# Reshaping a minibinder for a DUF2383 protein

The target is a DUF2383 domain-containing protein from Sphingobacteriaceae.

Target sequence: METKTELISDLKRLINILNDGKEGYGVAGEATANSDLKAVFLKYSVQRAGFAQELSDHIAEHGGELDNAEESGSGPLSAWLDVKQAISGKEDTAILAAIETAEQKAIESYDRVIKNIEIHKDHIVMLQRQRTGIQDALRKVEVYHQRLLK

Starting binder sequence: MSRERERIELLKDIFRRYARERGITFSELFPGRDDEEIADAADELAKQILAFIGGDSDSGDDELAIKAEAVLDAMADDPRSFLALVRR

This is the structural model for those sequences.
Amino acid sequence: METKTELISDLKRLINILNDGKEGYGVAGEATANSDLKAVFLKYSVQRAGFAQELSDHIAEHGGELDNAEESGSGPLSAWLDVKQAISGKEDTAILAAIETAEQKAIESYDRVIKNIEIHKDHIVMLQRQRTGIQDALRKVEVYHQRLLK
Amino acid sequence: MSRERERIELLKDIFRRYARERGITFSELFPGRDDEEIADAADELAKQILAFIGGDSDSGDDELAIKAEAVLDAMADDPRSFLALVRR
Repeated sequence: METKTELISDLKRLINILNDGKEGYGVAGEATANSDLKAVFLKYSVQRAGFAQELSDHIAEHGGELDNAEESGSGPLSAWLDVKQAISGKEDTAILAAIETAEQKAIESYDRVIKNIEIHKDHIVMLQRQRTGIQDALRKVEVYHQRLLK
Repeated sequence: MSRERERIELLKDIFRRYARERGITFSELFPGRDDEEIADAADELAKQILAFIGGDSDSGDDELAIKAEAVLDAMADDPRSFLALVRR
């Protein structure tokens, strides 16, 4: 049961997750003293900003309206909040572990939306490309996390 | 020359260094563009990155380079989402 209103609501929910990731990666990039991690985190902050803008443009092209920050800023519990809290401890392994959890939840959210809009082929291709980028980011973060545990 | 123009030219030098360090041509930073458009594309990309980085001009040139390289890395991974971002 996929109405235009439900699709736009699902896409707005993904935009919120992407903007949270942009901020979380940005703050993590500023906080870490590891120059390799800083570059990786800032890259993925930019990636999330780009994904969010792409979804926003898509909604606008299909007659939807983007509300002000009210909809993007009202999530009560975000996995990316745990990333911000891990940053205060300044331990890179804790930051990386929190990011992994947040990325896994972002992928689950993408999968839920993709399943719901399976009959709208153009939407699916865009979301699958973004999901692949998030999955690749998760794999990269996992590699750095395992290196630091050794 | 204005401070903004100086930073645009610095960004274009960063793009050249970025390509050289990775063993790629300058044109490979701008996929889908012909050689005649690359100079204009580089200038426009520098302007858009400067606007995206935005805000606080207290950052030094080293900070600008770090952020510019992060944008270039993201562009290499997903040009479509990057184009949506920088055209804003």

Every structure and binding effect described here is a computational prediction, not a measurement.

## 1. What does phenylalanine do at binder position 85?

L85F is predicted to impair binding relative to the starting design. Leu85, in the binder's fourth helix, rests against the target's Ala49 and Gly50, whereas the mutant cannot be placed on the target with confidence. Such small residues let a neighbouring helix come close, perhaps too close to accommodate a rigid ring.

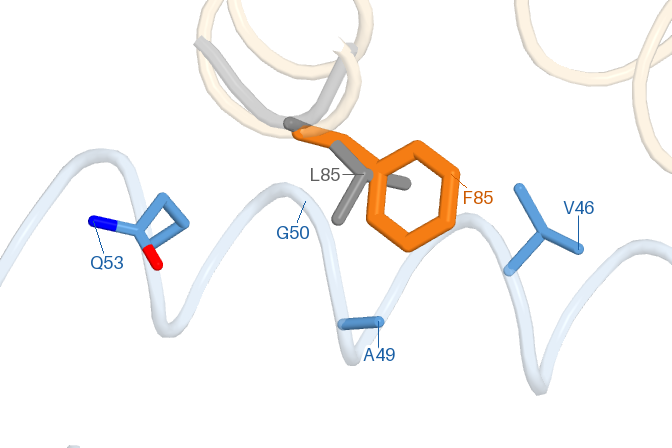
L85F is shown with the old side chain in gray, the new one in orange, and target residues Val46, Ala49, Gly50 and Gln53 in blue. Throughout, dashed lines are the polar contacts of just the one model drawn; a bond that most other predictions lack is treated as absent in the text.

## 2. How does alanine compare at the same position?

L85A underperforms the starting design in silico, and its placement is also uncertain. A lone methyl group probably cannot cover the target's Ala49 and Gly50 as leucine does. Together, the two mutants suggest a preference for an intermediate size, and the binder keeps Leu85.

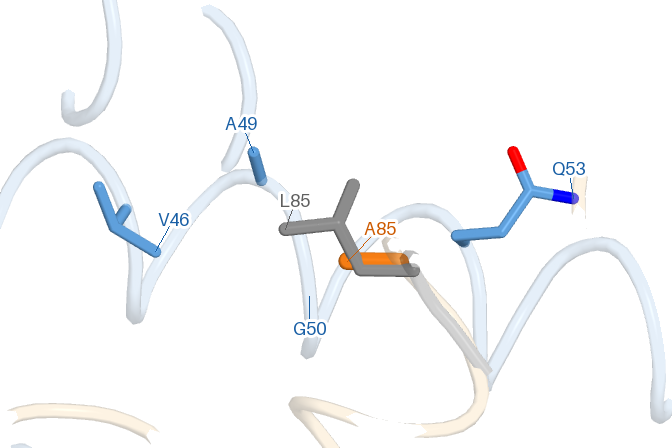
L85A appears beside target residues Val46, Ala49, Gly50 and Gln53.

## 3. What if tryptophan replaces the binder's Arg80?

R80W leaves predicted binding about the same. Arg80, in helix 4, lies against the target's Arg129, bringing two positive charges together. Tryptophan keeps the contact without the charge, so relieving that repulsion is apparently not enough in itself. The starting design stays.

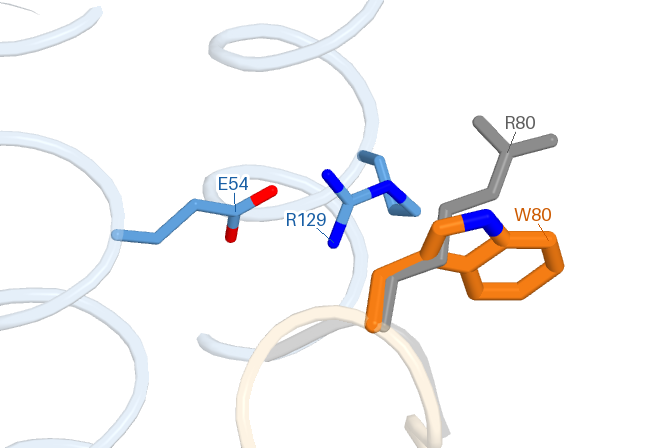
R80W is drawn with the target's Glu54 and Arg129.

## 4. How do A70I, D77N and R80S act together?

Predicted binding is much weaker, and the mutant is dropped. In the binder's third helix, Ala70 originally touches the target's Leu42, and Asp77 forms a salt bridge with its Lys43; binder Arg80 meets target Arg129. No reliable arrangement emerges for the mutant. Isoleucine may crowd the interface, and neutral asparagine cannot make the salt bridge, but the three effects cannot be separated.

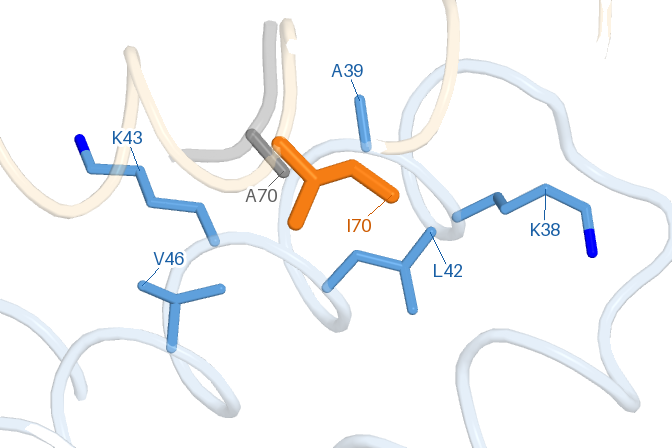
A70I is overlaid on the earlier design's pose, near target residues Lys38, Ala39, Leu42, Lys43 and Val46.

## 5. What comes of pairing V71A with R80V?

The pair is predicted to improve binding. In binder helix 3, the smaller Ala71 still reaches the target's Val46. Binder Val80 keeps the contact with target Arg129 without bringing a positive charge, and the binder's Phe82 now meets Val46 too.

Smaller side chains may let the helices settle differently. Charge removal alone seems an incomplete explanation, given R80W, and neither substitution is tested alone. Both carry forward in the best design so far.

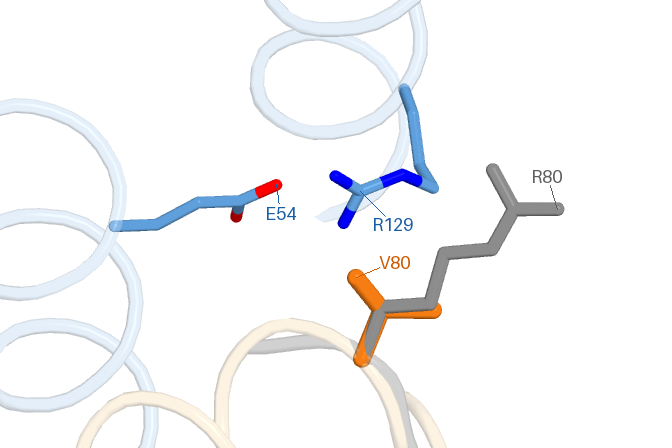
R80V is shown alongside target residues Glu54 and Arg129.

## 6. What happens with I66V, A70Y and L85M?

This mutant underperforms the best design so far by a wide margin in silico. All three binder positions normally touch the target: Ile66 at Lys38, Ala70 at Leu42 and Lys43, and Leu85 at Ala49 and Gly50. After the substitutions, the binder's position is unresolved. The bulky tyrosine is a plausible cause, though either of the other changes could contribute.

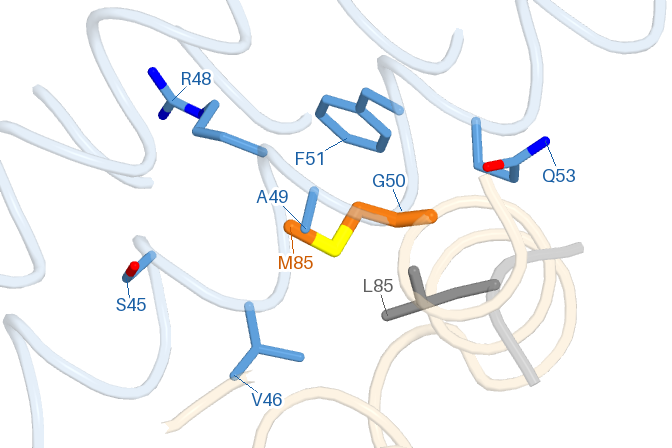
L85M is superimposed on the earlier design's pose, among target residues including Val46, Ala49, Gly50 and Gln53.

## 7. How does glutamine fare at binder position 73?

D73Q weakens predicted binding, so Asp73 stays in helix 3. Both side chains touch the target's Lys43, but in the mutant the binder's Asp77 no longer nestles against that lysine. A new salt bridge between binder Arg87 and target Asp57 evidently does not compensate. One reading is that positively charged Lys43 prefers the more acidic surroundings.

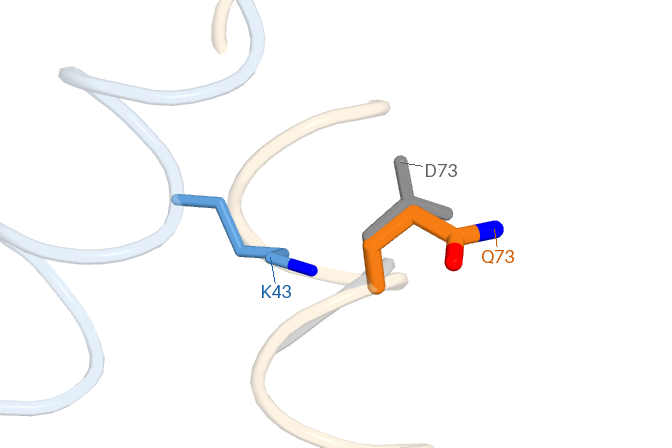
D73Q is pictured with the target's Lys43.

## 8. What do glutamines do at binder positions 56 and 84?

D56Q and A84Q together are predicted to impair binding severely. The binder's Asp56 is a loop residue without a lasting target contact, while its Ala84, in helix 4, fits against the target's Gln53 and Glu54. The mutant yields no trustworthy complex. Crowding at position 84 would explain this, but so might an altered loop, and neither substitution is kept.

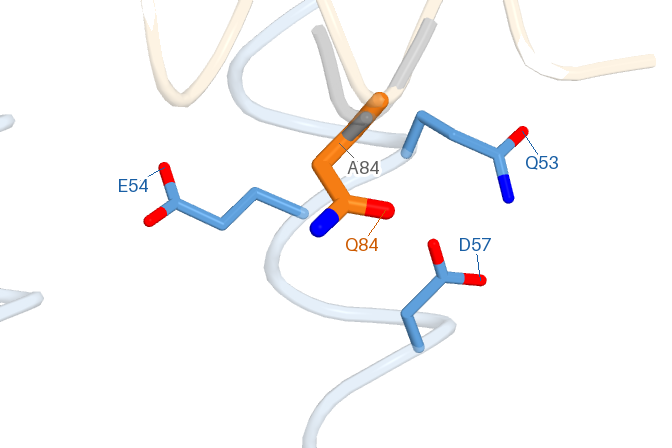
A84Q appears with target residues Gln53, Glu54 and Asp57.

## 9. What if the binder's Phe82 becomes leucine?

Predicted binding is weaker with F82L. This helix 4 position touches the target's Val46 before and after, so the contacts alone do not explain the result. The larger, flatter ring may fill the space more fully or support the binder's own core. Phe82 remains.

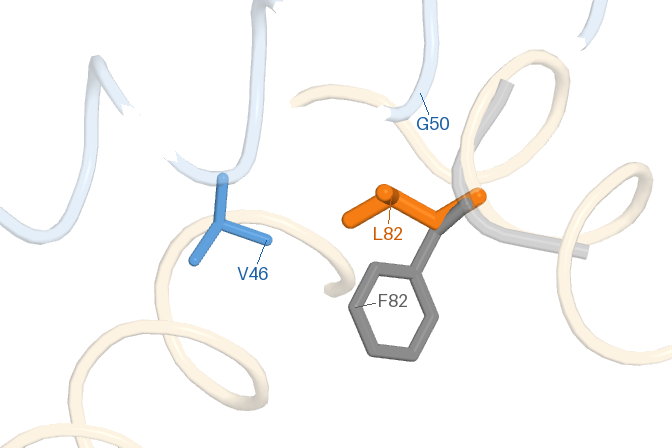
F82L is drawn next to the target's Val46 and Gly50.

## 10. How does glutamate behave at binder position 70?

A70E greatly underperforms in silico and is discarded. Alanine tucks against the target's Leu42 and Lys43, while the glutamate mutant has no dependable placement. A nearby lysine does not guarantee a salt bridge: the carboxylate may instead be pressed against leucine, away from water. All three mutants with a larger residue here fare poorly, which suggests that space is tight.

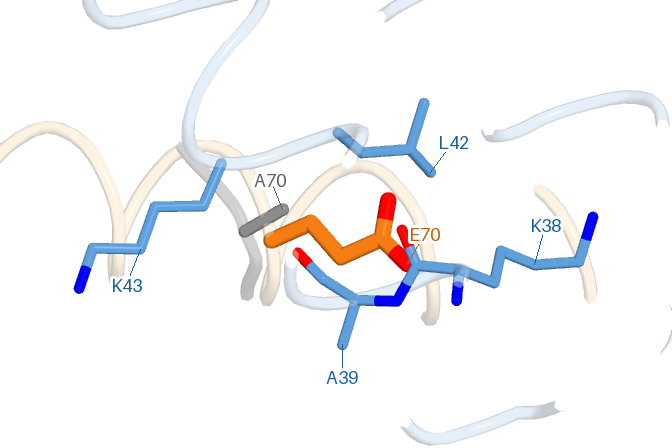
A70E is laid onto the earlier design's pose, beside target residues Lys38, Ala39, Leu42 and Lys43.

## 11. What if the binder's Phe52 becomes leucine?

Predicted binding is much stronger with F52L, which joins the best design so far. From helix 2, Phe52 reaches the target's Lys22, Val46 and Ala49, whereas leucine only grazes Val46. The binder's Ala71 also loses touch with Val46, its Asp77 keeps the salt bridge to target Lys43 but loses the close packing, and its Asp78 approaches the similarly charged target Glu54.

These contacts do not explain the gain. Possibly the ring acts as a wedge, and removing it lets the rest of the binder sit more comfortably.

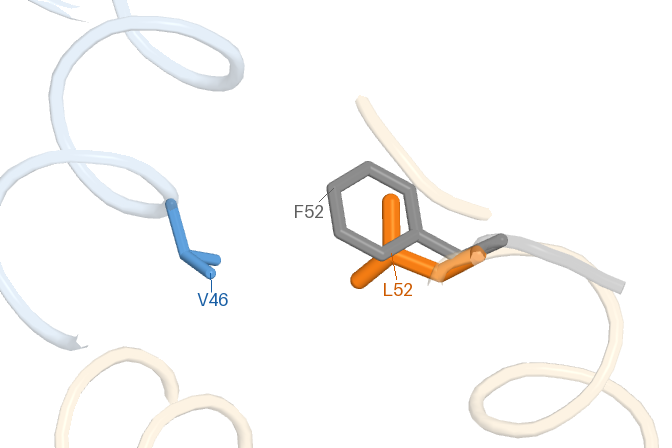
F52L is shown near the target's Val46, with the old binder laid onto the new pose.

## 12. What is the combined effect of L52Y, D77N and V80A?

They are predicted to impair binding sharply, and none is retained. Beforehand, binder Leu52 brushes target Val46, binder Asp77 pairs with target Lys43, and binder Val80 touches target Arg129. Afterwards, the complex is too uncertain to read. Tyrosine restores a ring where removing one helped, and asparagine gives up a salt bridge, but no single cause is isolated.

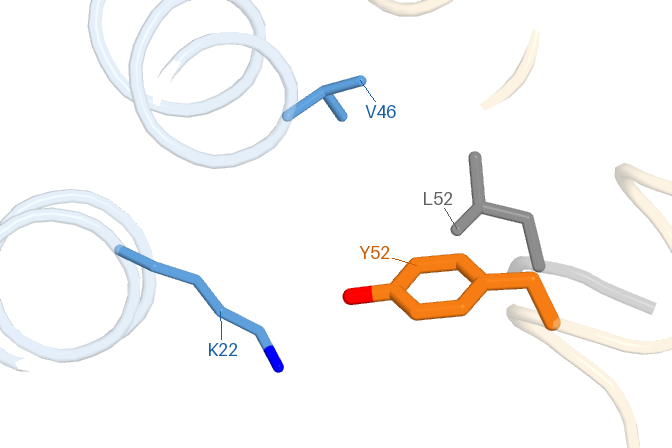
L52Y is overlaid on the earlier design's pose with target residues Lys22 and Val46.

## 13. Where do E4P, L10E and S81I take the design?

The mutant underperforms heavily in silico and is set aside. In binder helix 4, Ser81 sits against the target's Gly50, Phe51 and Glu54; isoleucine meets Gln47 and Phe51 instead. Binder Ala71 and Ala74 gain contacts with target Val46 and Lys43, respectively, and binder Asp78 is no longer close to target Glu54.

Binder positions 4 and 10 make no steady target contact in either version. Even so, proline can break a helix and glutamate can disrupt hydrophobic packing, so the damage may lie in helix 1 as well as at the interface.

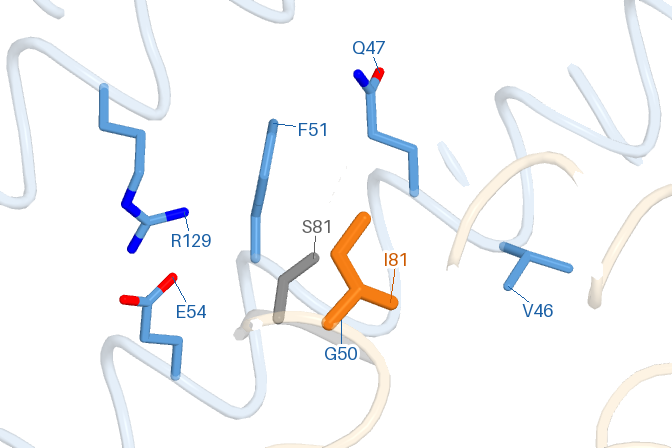
S81I appears among target residues including Gln47, Gly50, Phe51 and Glu54.

## 14. Does the charge on the binder's Glu63 matter?

E63A makes no appreciable difference to predicted binding. Glu63, in helix 3, lies near the target's Glu30, another negative charge, while alanine has no consistent target partner. Water may already screen the repulsion between these flexible side chains. The best design so far keeps Glu63.

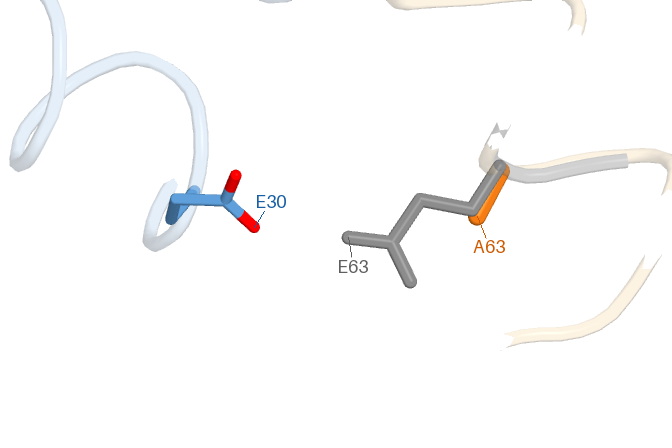
E63A is pictured with the target's Glu30.

## 15. How do E44I and K67F perform as a pair?

Predicted binding is far weaker, so the pair is not adopted. Lys67, in binder helix 3, forms a salt bridge with the target's Glu30; phenylalanine trades this for a hydrophobic contact with target Leu42. Elsewhere, binder Asp78 gains contact with target Phe51, binder Ser81 loses target Glu54, and binder Glu63 no longer sits near Glu30.

Position 44, in binder helix 2, has no steady target contact either way, though isoleucine could affect the fold. Either substitution might be responsible.

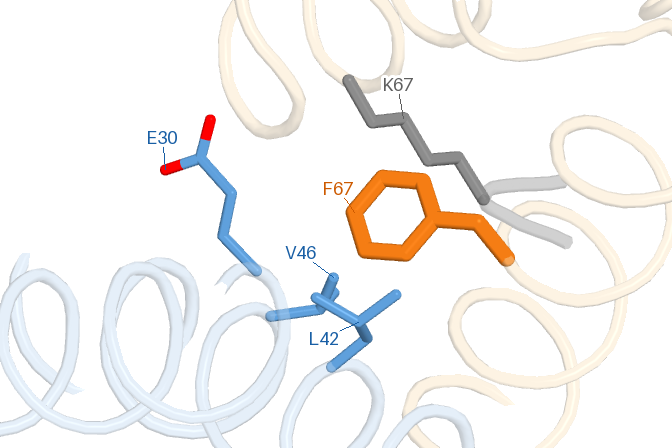
K67F is drawn with target residues Glu30, Leu42 and Val46.

## 16. How does K67F perform alongside R33A and D34E?

This combination outperforms the best design so far in silico, and all three substitutions carry forward. Binder Phe67 again gives up the salt bridge to target Glu30, but now lies against target Val46. The like-charge pairing of binder Glu63 with Glu30 again disappears. Binder loop positions 33 and 34 have no lasting target contact before or after.

Val46 may offer the ring a better hydrophobic seat than Leu42 does. Alternatively, the loop changes or the absence of E44I may account for the difference, since K67F is never tested alone.

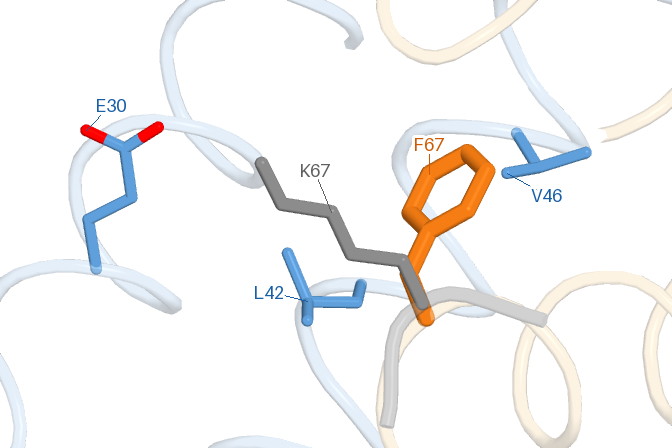
K67F in this mutant is shown beside the target's Glu30, Leu42 and Val46.

## 17. What follows from A74G, S81T and L85S?

The three are predicted to impair binding greatly and are not kept. In the binder, Ala74 normally touches the target's Val46, while Ser81 and Leu85 cover the patch around target Gly50. The mutant finds no convincing position. Glycine may loosen helix 3, threonine adds a branch in close quarters, and serine removes leucine's hydrophobic surface; any of these could contribute.

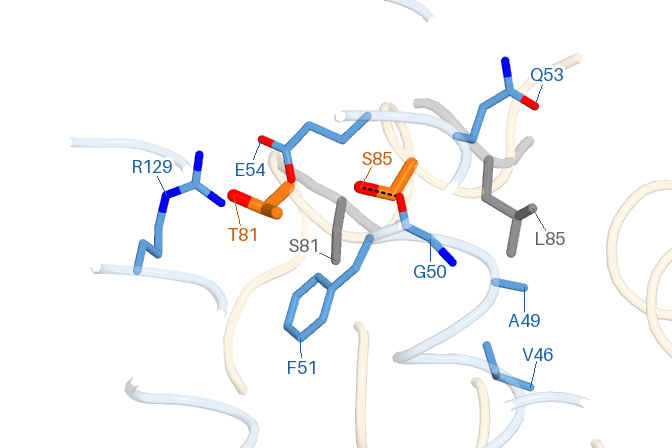
L85S and S81T appear with target residues including Val46, Ala49, Gly50, Phe51 and Glu54.

## What does this target want from a binder?

The best design overall is mutant 16, carrying R33A, D34E, F52L, K67F, V71A and R80V. Its predicted binding is much stronger than the starting design's, and its interface is modelled with confidence.

Final binder sequence: MSRERERIELLKDIFRRYARERGITFSELFPGAEDEEIADAADELAKQILALIGGDSDSGDDELAIFAEAALDAMADDPVSFLALVRR

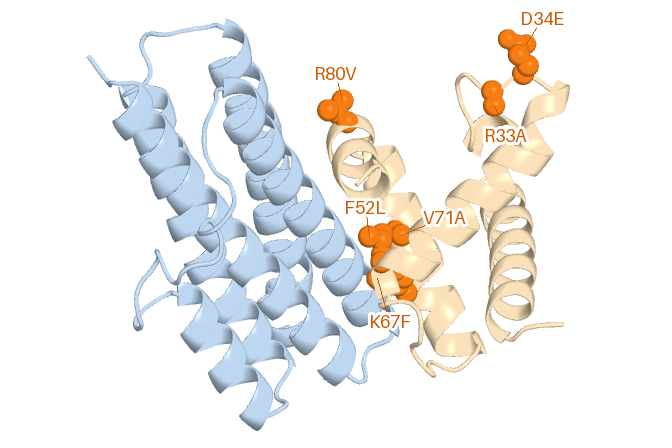
The final complex shows the target in pale blue and the binder in pale orange, with side chains that differ from the start as orange spheres.

The predictions favor a hydrophobic centre, presented by binder helices 3 and 4. The binder's Phe67, Ala74 and Phe82 gather around target Val46, and its Leu85 covers target Ala49 and Gly50. Single substitutions support phenylalanine over leucine at 82, and leucine over phenylalanine or alanine at 85. At 52, in helix 2, leucine is strongly favored over phenylalanine despite touching the target less.

Where the helices come close, the predictions favor keeping the binder's small Ala70, Ala74, Ser81 and Ala84, though only position 70 is tested alone. Around them, binder Asp73 and Asp77 suit target Lys43, while binder Asp78 forms a salt bridge with target Arg129, beside the binder's uncharged Val80. Binder Ile66 and Arg88 extend the interface to target Lys38 and Gln53, respectively.

The changes to avoid, on these predictions, are glutamate and probably other large residues at binder position 70, a ring at 52, and neutralizing the aspartates that face target Lys43. Removing a like-charge pair is not sufficient in itself, and Phe67 is best kept with the loop substitutions that accompany it in the favored design.